# Editing a minibinder against peptide deformylase

The target is bacterial peptide deformylase: MIETVPIIQLGNPILRQKAVWVEDIHGEHIQKLIDDLIATVSQANGVGIAAPQVAESYRLFIVASRPNSRYPDAPEMEPTAMINPKIIAHSTEVVKGWEGCLSIPGIRGLVPRYQEIEIEYTDRNCQIQKQELSDFIARIFQHEYDHLEGKVFLDRVESTYELMTETEYQKQI

The starting binder has 72 residues: SEALLAAIERQRRQVRENPGAPGLNRLKERLIDEVADVRDDPAAAMRVVDEFAKHMPGSEVVESLRRGVEAA

Modelled complex:
Amino acid sequence: MIETVPIIQLGNPILRQKAVWVEDIHGEHIQKLIDDLIATVSQANGVGIAAPQVAESYRLFIVASRPNSRYPDAPEMEPTAMINPKIIAHSTEVVKGWEGCLSIPGIRGLVPRYQEIEIEYTDRNCQIQKQELSDFIARIFQHEYDHLEGKVFLDRVESTYELMTETEYQKQI
Amino acid sequence: SEALLAAIERQRRQVRENPGAPGLNRLKERLIDEVADVRDDPAAAMRVVDEFAKHMPGSEVVESLRRGVEAA
């Protein structure tokens, strides 16, 4: 039925592949993968997870912002599957913010992201959705989008002085 | 030309009447204004469109202005 799935970590070559387009959105495999990803990110107190992080190299991720122990100030939303997503516009304004990754446990980095983006994606019911995202939810989207391109947040951190362990990060919040 | 001027006016109206996020609105307004500033030079106008397309690759404002420049 619905199951949490193992999360692969940085060093696994799947995390460096460009993910493939999802053709059969209605198919049982993709729909099960969506349910399993939602369960997995919830159990891990994450705010997003991409299919490559569970060794499924598809252009699919979950955005699932909500307050939890890892992100106490996260705005709440319904977990949303975003399939074949695109960034169709972004602001010139860039904001640095702290990110962590379930595939890079114990490390946070200060990452520049566009403050505002316009996106398009196909939802799990095969409907095209177009919307604008800002601030933290825009940050989540861009983080998960990078996974589809074989990139991780460490690739975007500008200096090793802008890294910290999760333990030291938690002392500051 | 008339096609480009019509596209400029249409896009200005759409941005004014359908405001989104402030940073995205400013970017669209800059694009429209810069194309308008060089509207009588199609090669220059296309270079402006192409530069802004890097930030807005799927945006209707970019495609509308591109079509207007191509018709000029």
């Amino acid at each position: 039925m619905i199951e949490t799935v193992p999360i692969i970590q940085l060093g696994n070559p799947i995390l460096r592949q460009k993910a493939v387009w999802v053709e059969d959105i209605h198919g049982e495999h993709i729909q099960k993968l969506i349910d399993d990803l939602i369960a997995t990110v919830s159990q891990a107190n994450g705010v997003g997870i991409a299919a490559p992080q569970v060794a499924e190299s598809y252009r699919l991720f979950i955005v699932a912002s909500r307050p939890n122990s890892r992100y106490p100030d996260a705005p709440e939303m319904e977990p949303t599957a975003m399939i074949n997503p695109k960034i169709i516009a972004h602001s010139t304004e860039v904001v640095k913010g702290w990110e962590g990754c379930l595939s890079i446990p114990g490390i946070r980095g200060l990452v520049p992201r566009y403050q505002e983006i316009e996106i398009e994606y196909t939802d799990r019911n095969c409907q095209i959705q177009k919307q604008e995202l800002s601030d933290f939810i825009a940050r989540i989207f861009q983080h998960e989008y990078d996974h589809l391109e074989g990139k991780v947040f460490l690739d975007r951190v500008e200096s090793t002085y802008e890294l910290m362990t999760e333990t030291e990060y938690q002392k500051q919040i | 030309s008339e096609a480009l001027l019509a596209a400029i006016e249409r896009q200005r109206r759409q941005v004014r009447e359908n405001p989104g996020a402030p940073g995205l609105n400013r970017l669209k307004e800059r694009l429209i204004d810069e194309v308008a500033d060089v509207r009588d030079d199609p090669a220059a106008a296309m270079r402006v469109v192409d530069e802004f397309a890097k930030h807005m690759p799927g945006s209707e404002v970019v495609e509308s202005l591109r079509r207007g420049v191509e018709a000029a």

The site spans the target's strands around Ile88, His90, Glu116, Glu118 and Glu132, plus a loop carrying Glu93. The binder meets it with its second and third helices and nearby loops.

Every structure and binding outcome here is computed rather than measured. Each round edits the best binder so far, called the reference.

## Round 1: lysine in place of Ala21

The binder's loop residue Ala21 rests against target Glu116 and makes a backbone hydrogen bond to Glu132. With lysine here, does the binder become less sticky? No, it is predicted to become stickier.

Lys21 keeps those contacts, lies along target Glu132, Leu133 and Ser134, and hydrogen-bonds to Ser134, though that bond does not persist in later models. Its reach and positive charge probably suit this acidic patch. The variant becomes the reference.

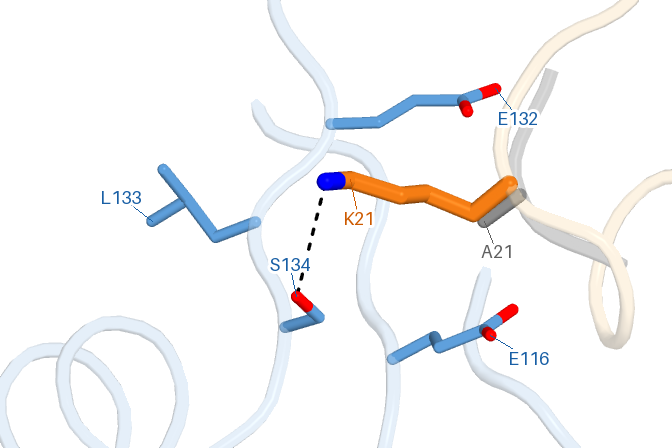
Lysine (orange) in place of Ala21 (gray), with target Glu116, Glu132, Leu133 and Ser134 in blue. The close-ups each come from a single predicted structure, whose polar contacts are dashed; the discussion ignores those that don't recur across predictions.

## Round 2: arginine in place of Lys28, tyrosine in place of His55

On the binder's second helix, Lys28 forms a salt bridge with target Glu118. On its third, His55 touches target His90 and Thr92 and bonds to His90 backbone to backbone. Would these edits strengthen binding? Yes, predicted binding gets stronger.

Arg28 bridges to target Glu132 as well as Glu118, while Tyr55 repeats the histidine's contacts. Arginine's broad charged tip may explain the gain, though neither edit is tested alone. Both are carried forward.

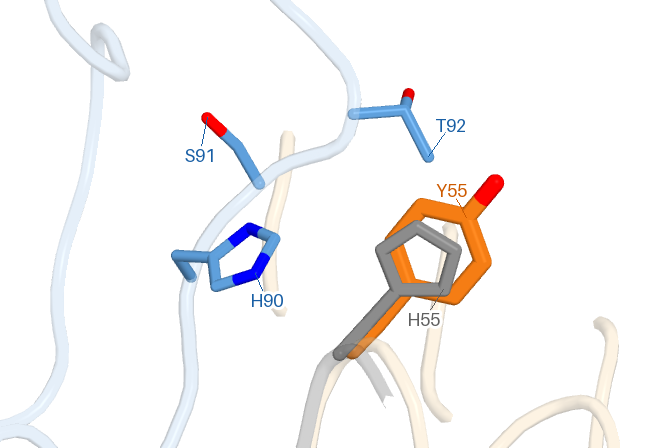
Tyrosine in place of His55, beside target His90, Ser91 and Thr92.

## Round 3: glutamate in place of Lys21

Binder Lys21 lies across target Glu116 and the stretch from Glu132 to Ser134. Does a glutamate variant outperform the reference? No, it is predicted to underperform.

Glu21 keeps the backbone hydrogen bond but loses touch with target Leu133 and brings a negative charge close to Glu116. Repulsion is a likely cost, and lysine stays.

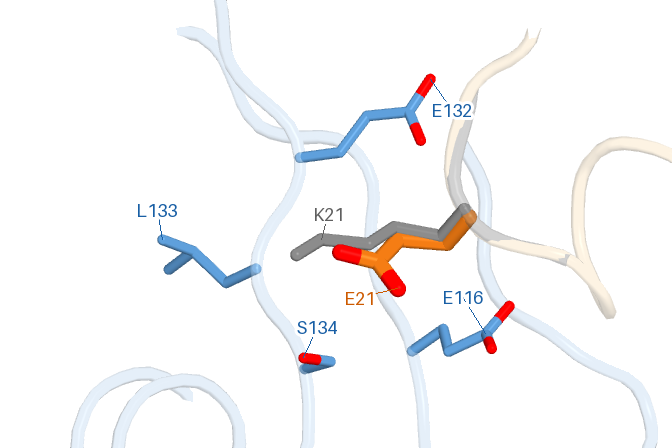
Glutamate in place of Lys21, near target Glu116, Glu132, Leu133 and Ser134.

## Round 4: tyrosine in place of Gly20

Gly20, in a binder loop, only grazes target Glu132. Suppose it becomes tyrosine: is binding predicted to drop? Yes, sharply.

The variant cannot be placed reliably on the target, so its contacts are unknown. The loop may need glycine's flexibility or lack room for a ring.

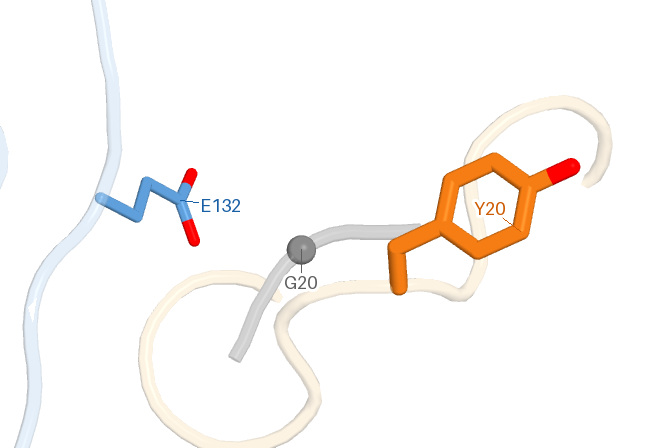
Tyrosine in place of Gly20, overlaid on the reference pose near target Glu132.

## Round 5: tryptophan in place of Ser59

Ser59, in the loop after the binder's third helix, brushes target Ile88. Does tryptophan make the binder less sticky? Yes, far less sticky in the prediction.

No dependable bound arrangement emerges. Perhaps the bulky ring cannot fit where this loop meets the target's strand.

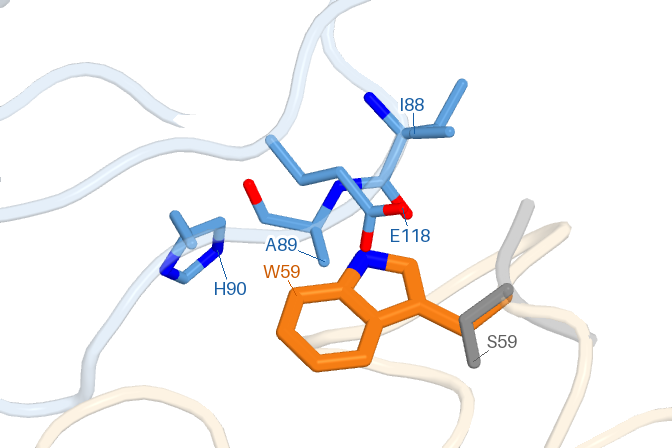
Tryptophan in place of Ser59, overlaid on the reference pose near target Ile88, Ala89, His90 and Glu118.

## Round 6: histidine in place of Leu27

Leu27, on the binder's second helix, lightly touches target His90 and Thr92. If the binder carried histidine here, would it bind more strongly? No, modelled binding weakens greatly.

His27 makes similarly faint contact with target His90, Ser91 and Thr92, so the contacts do not explain the loss. Leucine may help the binder's own helices pack.

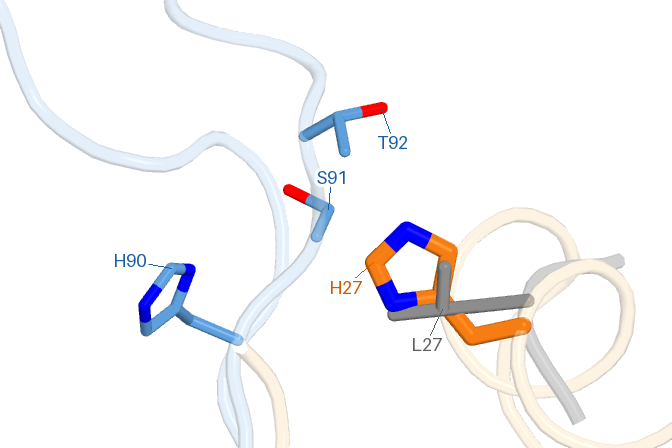
Histidine in place of Leu27, facing target His90, Ser91 and Thr92.

## Round 7: asparagine in place of Lys21, arginine in place of Tyr55

Binder Lys21 covers the patch around target Glu116 and Glu132, while binder Tyr55 leans on target His90 and Thr92. Does this variant outperform the reference? No, it is predicted to fall far short.

There is no trustworthy pose to inspect. Shortening residue 21 may sacrifice packing, but the effects of the edits cannot be separated.

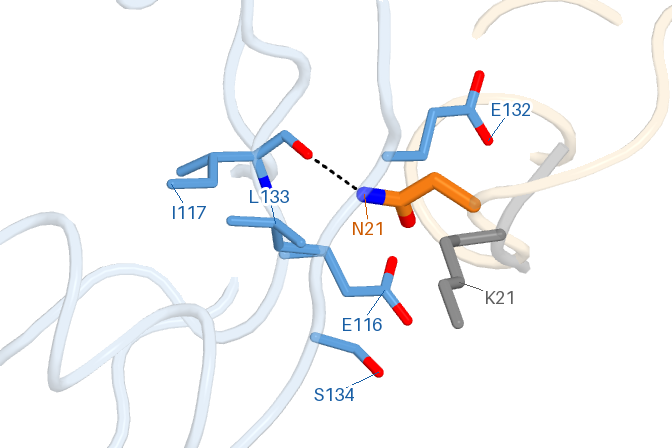
Asparagine in place of Lys21, with target Glu116, Ile117 and Glu132 to Ser134.

## Round 8: glycine in place of Lys21, isoleucine in place of Arg26

Binder Lys21 reaches along target Glu132 to Ser134, and Arg26, on the binder's second helix, pairs with target Glu93. With both replaced, is binding predicted to drop? Yes, by a wide margin.

Gly21 retains only the backbone hydrogen bond, and Ile26 finds no lasting partner. Binder Leu27 settles against target Ser91 and Thr92, apparently too little to offset the lost packing and salt bridge.

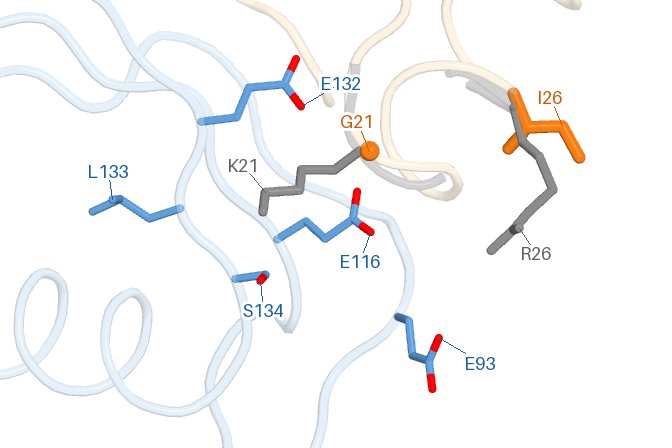
Glycine in place of Lys21 and isoleucine in place of Arg26, with target Glu93, Glu116 and Glu132 to Ser134.

## Round 9: arginine in place of Leu24

Leu24, on the binder's second helix, nestles among target Ala89, His90, Glu116, Ile117 and Glu132, with a backbone hydrogen bond to Glu116. Is the arginine variant less sticky? Yes, it is expected to be much less sticky.

The prediction settles on no convincing complex. Despite the surrounding glutamates, this spot probably suits a compact, nonpolar side chain, since burying a charge is costly.

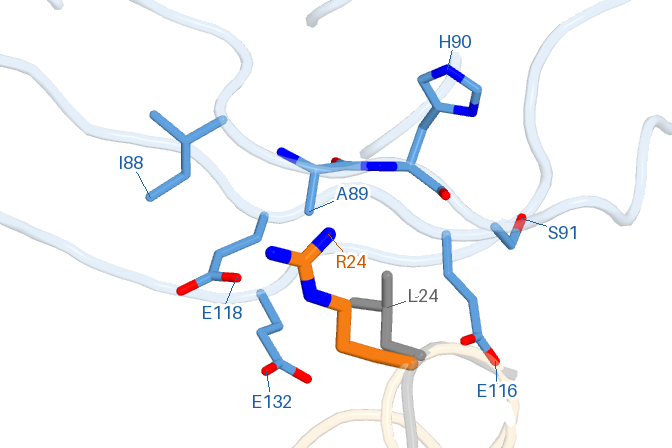
Arginine in place of Leu24, overlaid on the reference pose among target Ala89, His90, Glu116, Glu118 and Glu132.

## Round 10: histidine in place of Leu24, tyrosine in place of Arg28

Binder Leu24 sits against the target's strands at Ala89 and Ile117, while binder Arg28 pairs with target Glu118 and Glu132. Would these edits strengthen binding? No, computed binding weakens severely.

The binder's placement is uncertain. Histidine adds polarity and tyrosine cannot form arginine's salt bridges, so either edit could be responsible.

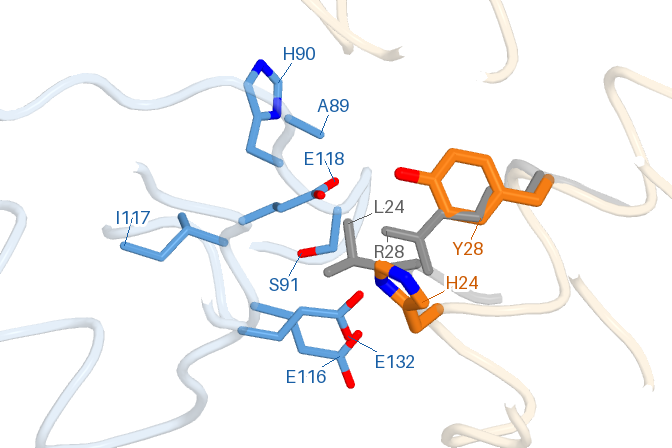
Histidine in place of Leu24 and tyrosine in place of Arg28, overlaid on the reference pose near target Ala89, Ile117, Glu118 and Glu132.

## Round 11: tyrosine in place of Lys54, methionine in place of Pro57

Lys54, on the binder's third helix, skims target His90, and Pro57 in the following loop just reaches target Ile88. Does the variant beat the reference? No, its predicted binding is far worse.

Tyr54 has no stable target contact, and Met57 remains marginal. Binder Leu27 gains packing against target Ser91 and Thr92, and binder Ser59 hydrogen-bonds to target Glu118. These contacts leave the loss unexplained, although removing proline might loosen the loop.

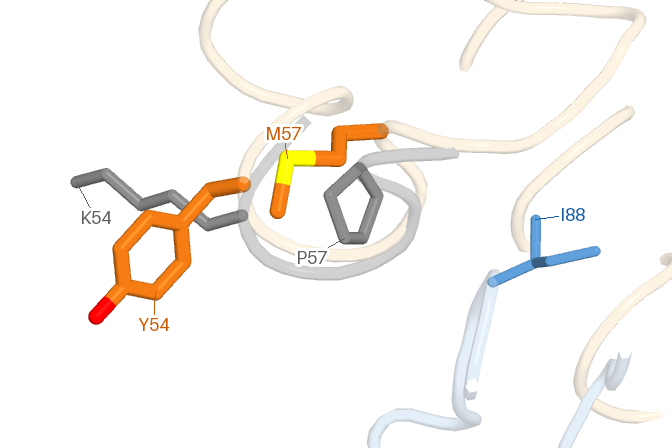
Methionine in place of Pro57 and tyrosine in place of Lys54, with target Ile88.

## Round 12: asparagine in place of Lys21, lysine in place of Arg28

Binder Lys21 extends to target Leu133 and Ser134, and binder Arg28 spans target Glu118 and Glu132. Assume both edits are made: is binding predicted to drop? Yes, steeply.

Asn21 adds a hydrogen bond to target Glu132 but packs only against Glu116. Lys28 bridges to target Glu132 alone. Reduced reach at either binder position may be to blame.

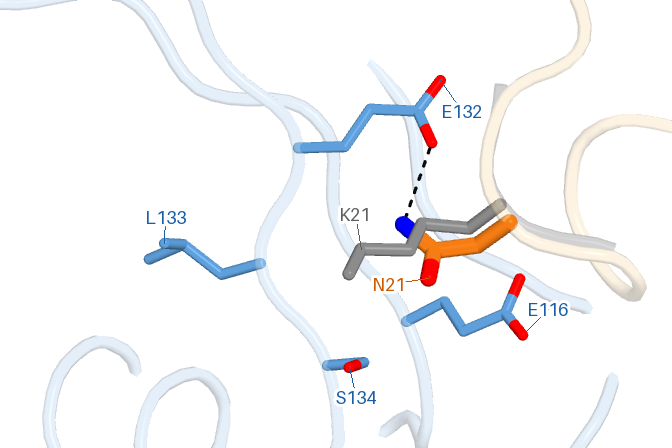
Asparagine in place of Lys21, beside target Glu116, Glu132, Leu133 and Ser134.

## Round 13: leucine in place of Lys21, glutamate in place of Gly23

Binder Lys21 touches target Glu116 and Glu132 to Ser134. Gly23, on the binder's second helix, makes a backbone hydrogen bond to target Glu116. Do these edits make the binder less sticky? No, it is predicted to be about equally sticky.

Leu21 preserves lysine's packing, suggesting that size matters here even without charge. Glu23 keeps the backbone bond and presses against target Glu116 and Glu93, close to the latter's like charge. Binder Arg26 loses its salt bridge, while binder Leu24 gains contact with target Glu118. Gains and losses may cancel, and the reference stands.

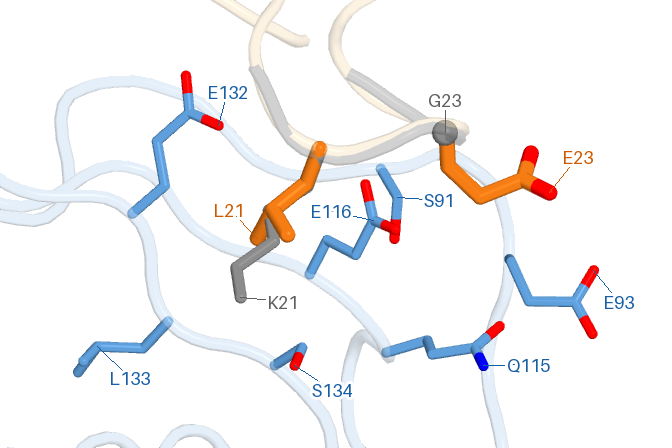
Leucine in place of Lys21 and glutamate in place of Gly23, with target Glu93, Glu116 and Glu132 to Ser134.

## Round 14: tyrosine in place of Gly58

The binder's loop residue Gly58 shares a backbone-to-backbone hydrogen bond with target Ile88. Would tyrosine make binding stronger? Yes, predicted binding strengthens.

Tyr58 keeps that bond and lies against target Lys86 and Ile88, while binder Leu24 picks up target Glu118. The ring probably helps by covering nonpolar surface that glycine leaves exposed. This variant becomes the reference.

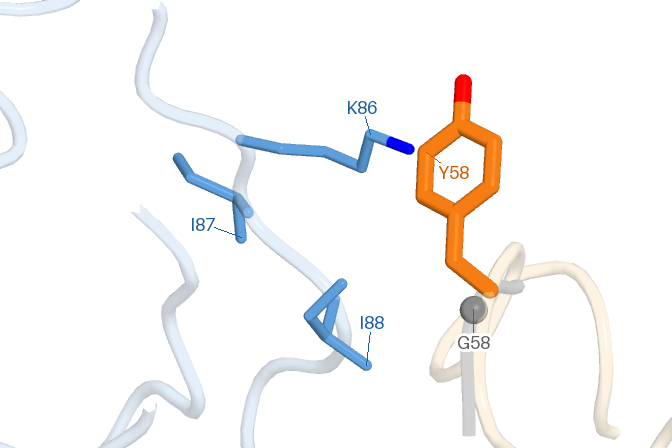
Tyrosine in place of Gly58, alongside target Lys86, Ile87 and Ile88.

## Round 15: glycine in place of Lys21, valine in place of Met56

Binder Lys21 now rests on target Glu116, Glu132 and Ser134, and the binder's loop residue Met56 touches target Ala89. Does this variant outperform the reference? No, it is predicted to underperform badly.

No reliable complex emerges. Both edits shorten side chains that touch the target, so lost packing is plausible at either position.

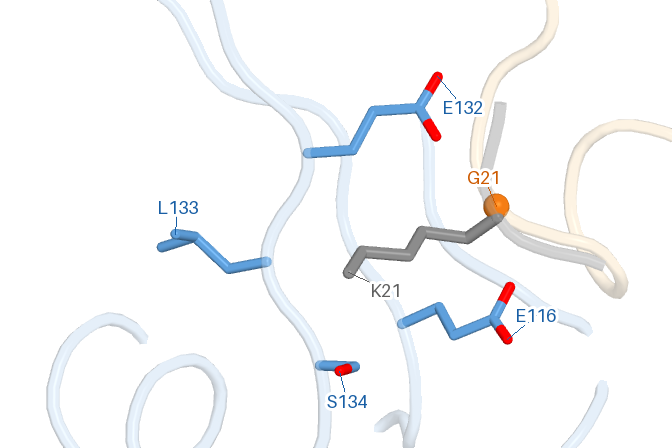
Glycine in place of Lys21, overlaid on the reference pose near target Glu116 and Glu132 to Ser134.

## Round 16: alanine in place of Tyr55

Binder Tyr55 contacts target His90 and Thr92 and bonds to the His90 backbone. With alanine here, is binding predicted to drop? No, it is predicted to stay about level.

Ala55 loses target Thr92 but keeps the packing and backbone bond with His90. The ring seems dispensable, which hints that arginine mattered more in round 2. The reference keeps Tyr55.

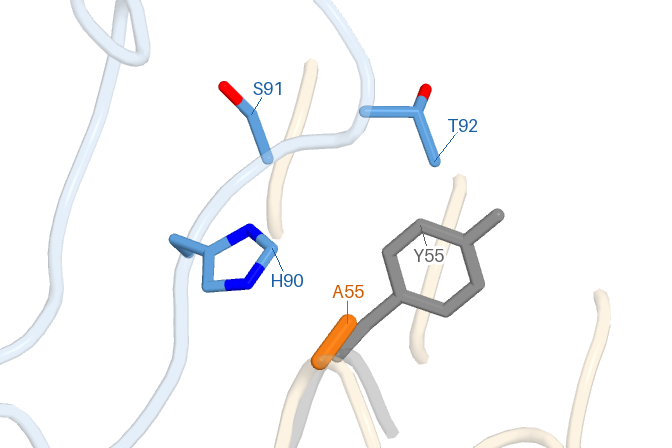
Alanine in place of Tyr55, next to target His90, Ser91 and Thr92.

## The resulting design

The best design comes from round 14, carries Lys21, Arg28, Tyr55 and Tyr58, and is predicted to bind far better than the start.

Its sequence is: SEALLAAIERQRRQVRENPGKPGLNRLRERLIDEVADVRDDPAAAMRVVDEFAKYMPYSEVVESLRRGVEAA

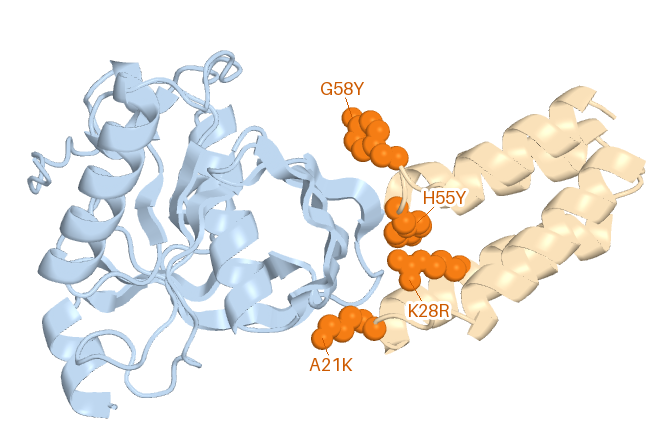
The final complex, with the target pale blue, the binder pale orange and the side chains changed from the start as orange spheres.

## What this target wants

The predictions favor a nonpolar anchor flanked by positive charge. Binder Leu24 sits against the target's strands, binder Arg28 pairs with target Glu118 and Glu132, and binder Arg26 meets target Glu93, although one variant loses that bridge at no net cost. Binder position 21 favors a side chain long enough to reach target Ser134: lysine helps, and leucine is tolerated alongside another edit.

Backbone hydrogen bonds tie binder positions 55 and 58 to target His90 and Ile88. Alanine suffices at 55, whereas tyrosine at 58 adds useful packing.

The predictions argue against glutamate at binder position 21, arginine at 24, histidine at 27 and bulky rings at 20 or 59. Every paired edit with glycine or asparagine at 21 also fares poorly, as does replacing Lys54 and Pro57 together. A residue that hardly contacts the target is not necessarily free to change.